A binder for this site on human TATA box-binding protein-like 1 faces a mixed chemical problem: an exposed strand edge needs backbone hydrogen bonds, while the helical surface beside it sets acidic and polar side chains among hydrophobic ones. All structures and binding effects described here come from a structure prediction model, not from laboratory experiments.

Target: MDADSDVALDILITNVVCVFRTRCHLNLRKIALEGANVIYKRDVGKVLMKLRKPRITATIWSSGKIICTGATSEEEAKFGARRLARSLQKLGFQVIFTDFKVVNVLAVCNMPFEIRLPEFTKNNRPHASYEPELHPAVCYRIKSLRATLQIFSTGSITVTGPNVKAVATAVEQIYPFVFESRKEIL

Starting nanobody: EVQLVESGGGVVQPGGSLRLSCAASGFTISERQMYWYRQAAGIERELIAYIATDGSAHYVDSVKGRFTISRDNSENTMYLQMNSLRAEDTGLYYCARLNFRIGRRSRNSGDYFHWGQGTLVTVSS

Predicted structure:
């Protein structure tokens, strides 16, 4: 969408989590000894490896399962995952890049208004739940999108979902309802 | 360029029916949540209905049971079927879509909607 330069709600992707498989066994000790930017968590059987370009952190199991975090777009996540696979190939592993999938996306957006959370919650049952003694945000769930929003009285909203499209759709869906519960500035 | 063009408004007697259309261009209507708002003279636009990307429809209480929102993806058009019209339904009817973008912080502060020009509905005897 080409929202023109002036009037659009900004949705900032803060983290993309993806997974892929190498289809080969990975010797974690070898990765720890010969790899760059590596932390070996021997007690739990995994290696953490950091790439700088793009900036991602990979969690590596000997089974060949790899989880990558830290990307700020799905495109960047896939590119970083491929680069991580290449770095393992350079260490001598017979890596085949397979089963790549984005599994979680975290985003934030900020409303230019504060939100009356008790009113919002009352108006949005059963999607909204609000237990302010336990957590300051309203938890809003959209089952069809598998998305969850945390809505703060300040207008700050965090969103998680399976992909960027689901996250963006969740924000689109919530916008008119948070607007209806906005606090007026006097 | 995104455009929304409403049509189908007119003068109708109480109890009558009208069907509004919102023709969209510059984007695929089925990929976005689409809204109908109305504005009576001297008051703010009010949300009346929306259709989600999965096709589910949602209505405010004042129109529930009387209005039906739908879309035709092959024509890239959204519709509002209005039955059992009342004098208080008189107003300018807009279709709308939220403008958002991924990643860039904006300095703007607005309602973030792209609006059509509106189509007038007058309910009078």

Numbering runs sequentially along each chain, without an antibody scheme, and residues belong to the binder unless marked as the target's. Initially, CDR3 residues 99, 101 and 103 pair with the backbone of target L9 and I11, CDR1 meets target E172, and CDR2 reaches target F177. Each variant is made from and compared with the reference, the best design up to that point.

## Variant 1

Q33R/R105S is predicted to be harmful. In CDR1, arginine gains a hydrogen bond to target Q173, but the backbone bond to target E172 disappears. CDR3 position 105 only grazes the target with either side chain, though neither change can be blamed alone.

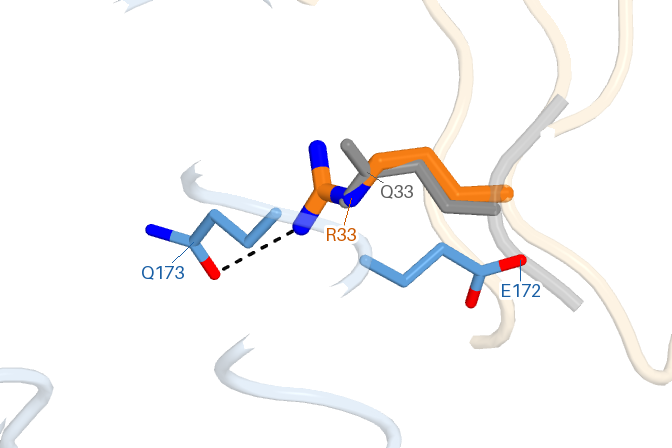
Q33R beside target E172 and Q173, with the old side chain gray, the new one orange and target residues blue. Here and below, any dashes link polar atoms that lie close in one sampled model; some don't hold up in repeat predictions, and the text doesn't count them.

## Variant 2

N99D/G110D, in CDR3, is expected to reduce affinity. D99 still pairs with target L9 but loses asparagine's hydrogen bond to the target V7 backbone and sits near target D2, suggesting charge repulsion. Position 110 stays peripheral.

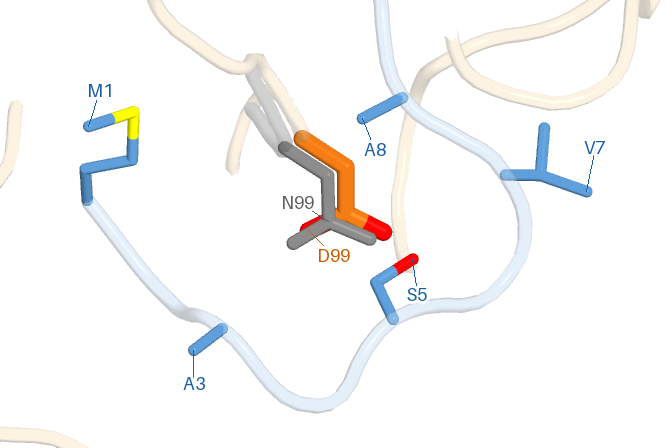
N99D near target S5, V7 and A8.

## Variant 3

With L98V/R104H in CDR3, the nanobody is less likely to bind, by the model. The shorter valine still meets target E172 and Y175, and position 104 remains marginal. D111 loses its backbone bond to target Y175, but the contacts offer no clear explanation.

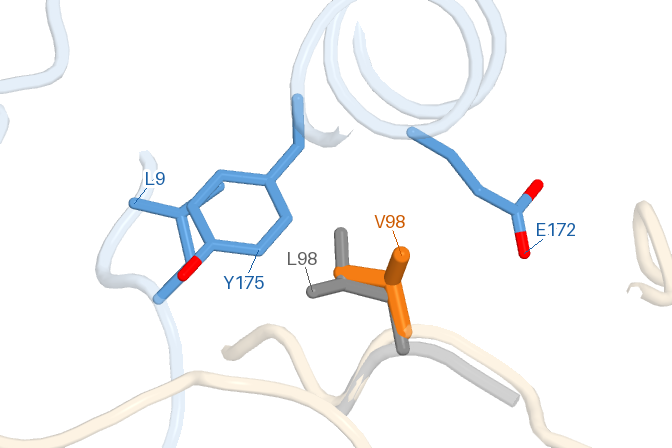
L98V with target L9, E172 and Y175.

## Variant 4

F100W/N108R, also in CDR3, is predicted to be harmless, leaving the reference unchanged. Tryptophan keeps phenylalanine's contacts between strand and helix and adds a hydrogen bond to target E172. R108 gives up asparagine's hold on target D6 and V7, so gain and loss may cancel.

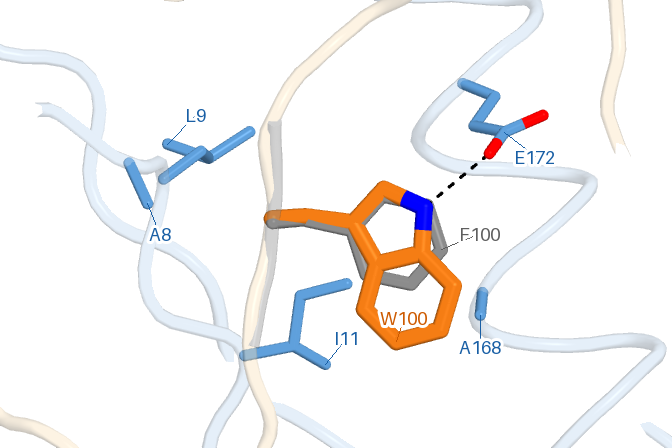
F100W among target L9, I11, A168 and E172.

## Variant 5

Expected affinity is about the same with F100M/D111L. Flexible methionine trades target L9 for target V171, while CDR3 position 111 exchanges its bond to target Y175 for hydrophobic contact with target F179. An aromatic ring appears dispensable at position 100.

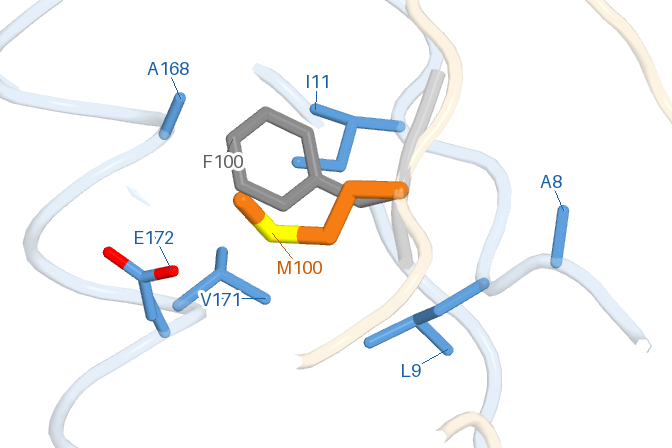
F100M among target I11, A168, V171 and E172.

## Variant 6

R97Y/G103Y, in CDR3, is predicted to be very harmful. The model no longer places the nanobody reliably, so new contacts cannot be read. R97 only brushes target E172 in the reference, whereas G103 pairs with target I11. A bulky ring replacing glycine may disrupt that pairing, although R97Y could also be responsible.

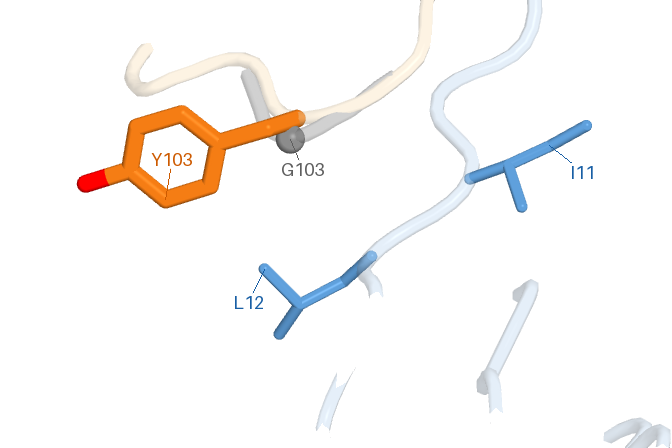
G103Y with target I11 and L12.

## Variant 7

Q33L/N108P is about as likely to bind as the reference, by the model. Leucine preserves glutamine's contacts with target E172 and Q173, including the backbone bond, which needs no polar side chain. Proline lets go of target D6 and V7 without evident net cost.

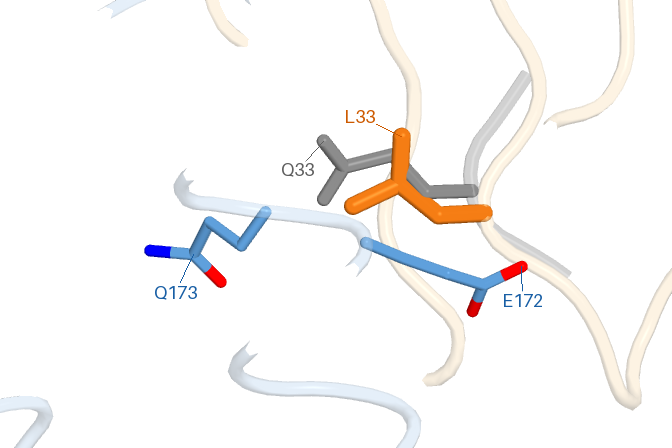
Q33L beside target E172 and Q173.

## Variant 8

F100E/R104E is predicted to be harmless. Glutamate 100 loses target L9 but lies against target I11 and A168 and bonds to the target E172 backbone. Position 104 stays at the fringe. Added negative charge thus seems tolerable in places, despite the acidic site.

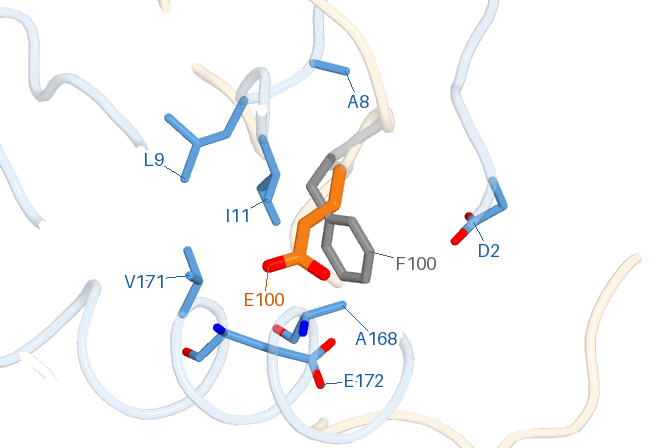
F100E among target I11, A168 and E172.

## Variant 9

Q33S/N108L is expected to reduce affinity. Small serine retains target E172 but no longer reaches target Q173, and leucine abandons target D6 and V7. Since other variants lose those loop contacts harmlessly, reduced nonpolar surface at 33 or a poor fit of L108 is a likelier cause.

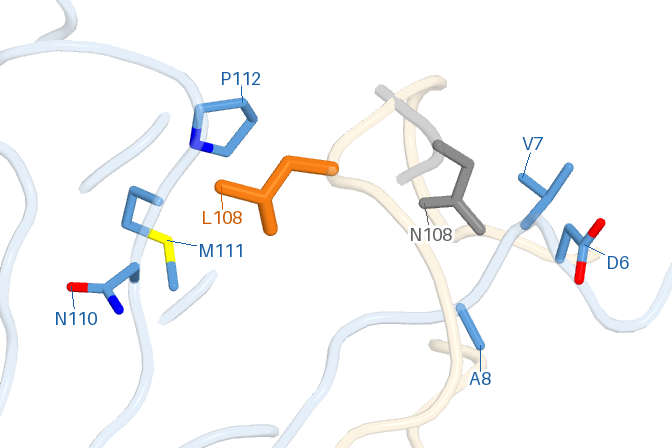
N108L with target D6, V7, N110, M111 and P112.

## Variant 10

H58Y/F100I is predicted to be helpful and becomes the reference. In CDR2, histidine has no stable partner, whereas tyrosine rests against target F177, plausibly extending the aromatic interface. I100 keeps target I11 and E172, drops target L9 and A168, and bonds through its backbone to target D2. This comparison cannot divide the credit.

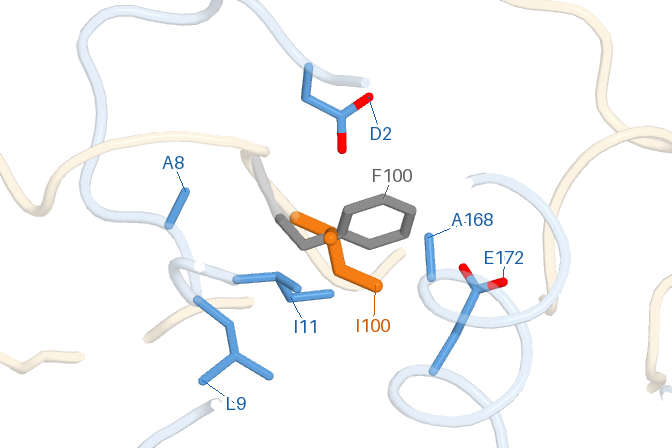
F100I with target D2, I11 and E172.

## Variant 11

Y50V/L98I makes binding less likely, by the model. CDR2's Y50 covers target P176 and F177, which valine fails to reach. Isoleucine 98 keeps target Y175 but loses target E172. Both changes thin the contact with the helical surface, probably explaining the decline.

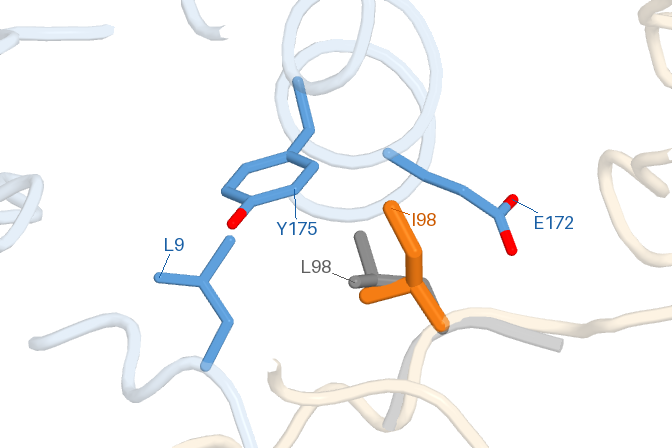
L98I with target L9, E172 and Y175.

## Variant 12

I100F/F113L is predicted to be harmless and is not carried forward. Phenylalanine regains target L9 and A168, and leucine at CDR3 position 113 maintains contact with target Y175. Reverting position 100 without net cost suggests that Y58 drives the earlier gain, though F113L clouds the comparison.

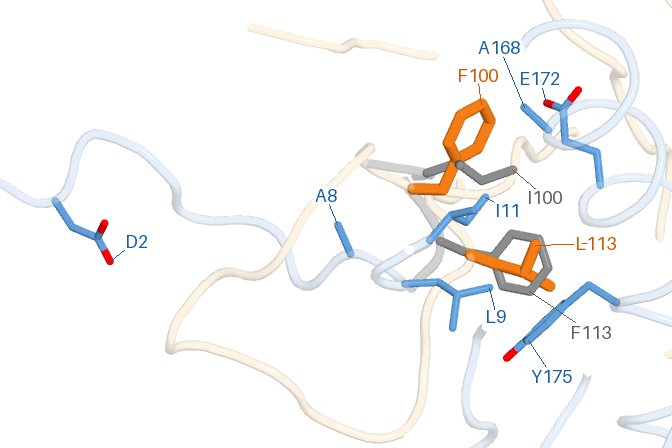
I100F/F113L with target L9, I11, A168, E172 and Y175.

## Variant 13

Q33V/R107S is expected to enhance affinity, and both changes enter the reference. Valine touches target E172 without the former backbone bond or contact with target Q173, and CDR3 position 107 loses a glancing contact with target D6. These losses do not explain the gain. It may be indirect, as framework L47 now meets target P176 and the S106 backbone bonds to target D10.

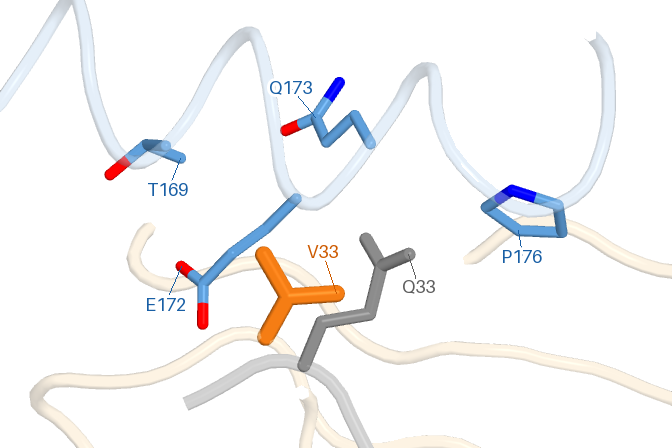
Q33V near target T169, E172, Q173 and P176.

## Variant 14

T53P/N108R is more likely to bind, by the model, and becomes the reference. In CDR2, proline turns a faint contact with target T169 into a firm one. Position 108, by now only skimming target V7, settles against target D6 and V7 and pairs backbones with the former. Arginine may suit this acidic loop, but N108R brings no net gain in variant 4, so either context matters or P53 supplies the benefit.

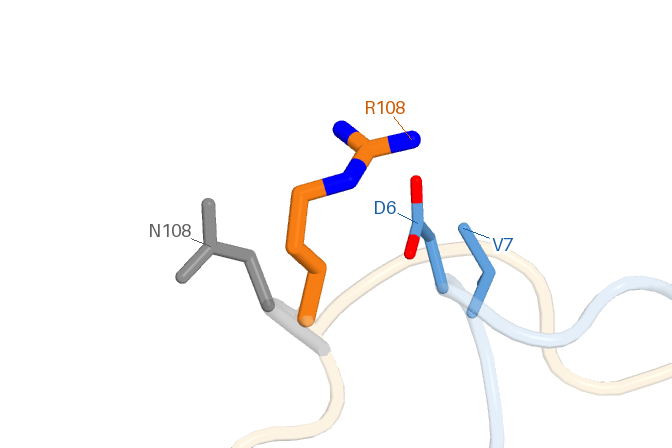
N108R beside target D6 and V7.

## Variant 15

R105V/D111W is predicted to be harmful. Both positions gain contacts: the V105 backbone bonds to target D10, and tryptophan reaches target F179. However, S107 and R108 lose their bonds to target D10 and D6, and I102 leaves target I13. The local gains seem to come at the expense of CDR3's overall fit.

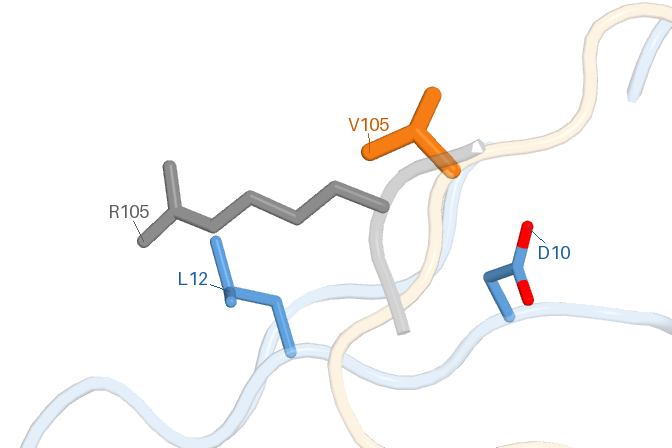
R105V near target D10 and L12.

## Variant 16

Expected affinity falls with N99P/R105S. Proline keeps the pairing with target L9 and adds contacts with target D2 and S5, while position 105 stays marginal. The S107 and R108 hydrogen bonds again disappear, perhaps because the loop shifts.

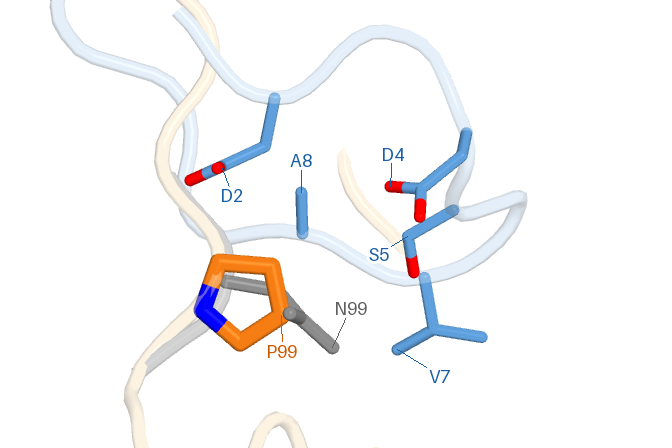
N99P with target D2, S5 and A8.

## Variant 17

I100H/S107I is less likely to bind, by the model. Histidine adds contact with target L9 and a hydrogen bond to target E172. Isoleucine lacks serine's hydroxyl and loses the bond to target D10, and R108's backbone pairing also goes. Given the tolerance of position 100, S107I is the likelier cause.

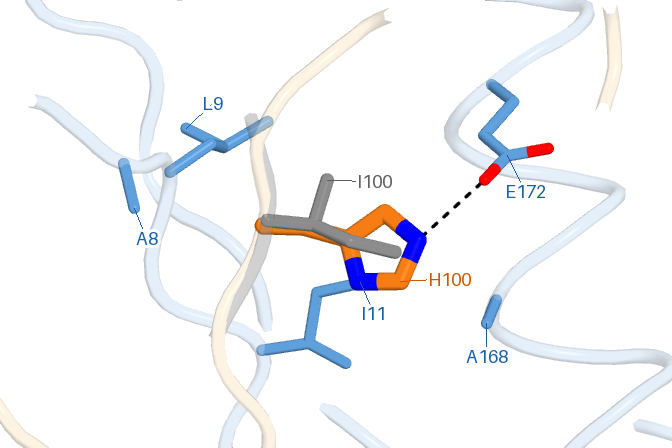
I100H among target L9, I11 and E172.

## Variant 18

Y50T/D54H, in CDR2, is expected to reduce affinity. Threonine loses tyrosine's contacts with target Q173 and F177, and position 54 loses its light touch on target S144. As with valine, a short side chain at 50 appears unable to replace the ring, although R108's backbone pairing is lost here too.

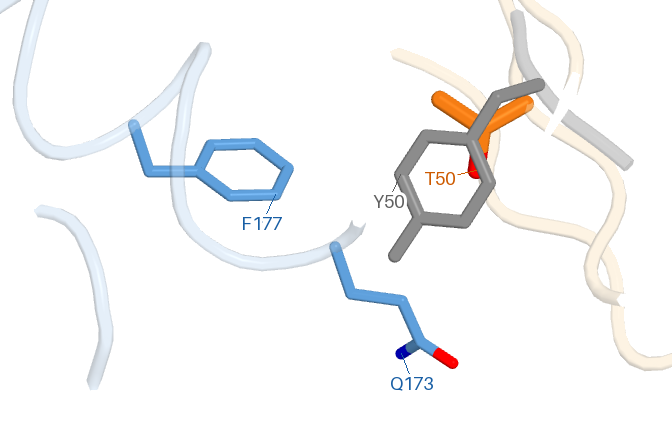
Y50T beside target Q173 and F177.

## The resulting design

The best design overall is variant 14, which carries Q33V/T53P/H58Y/F100I/R107S/N108R. By the model, it is far more likely to bind than the start, and its interface is predicted with confidence.

Final nanobody: EVQLVESGGGVVQPGGSLRLSCAASGFTISERVMYWYRQAAGIERELIAYIAPDGSAYYVDSVKGRFTISRDNSENTMYLQMNSLRAEDTGLYYCARLNIRIGRRSSRSGDYFHWGQGTLVTVSS

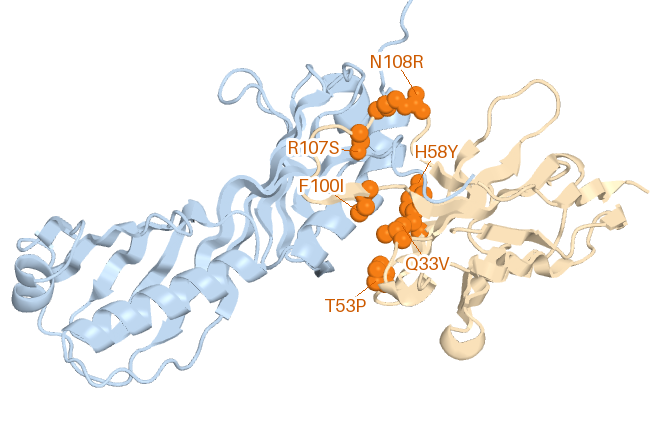
The final complex, with the target pale blue, the binder pale orange and side chains that differ from the start as orange spheres.

The predictions favor a CDR3 whose backbone at 99, 101 and 103 pairs with target L9 and I11, supported by hydrophobic side chains at 98, 102, 112 and 113. Position 100 accepts varied side chains that reach target I11 and E172. In the final context, serine at 107 and the R108 backbone hold target D10 and D6.

On the helical surface, the predictions favor aromatic rings at 50 and 58 against target F177, with Y35 and L47 at target P176. Compact nonpolar residues fit at 33 and 53, while R32 and E44 form salt bridges with target E172 and R182.

Because changes come in pairs, the cautions are inferences. Avoid above all the combination of tyrosines at 97 and 103, and be wary of shrinking Y50, replacing L98, N99 or R105, or adding local contacts at the cost of the hydrogen bonds at 107 and 108.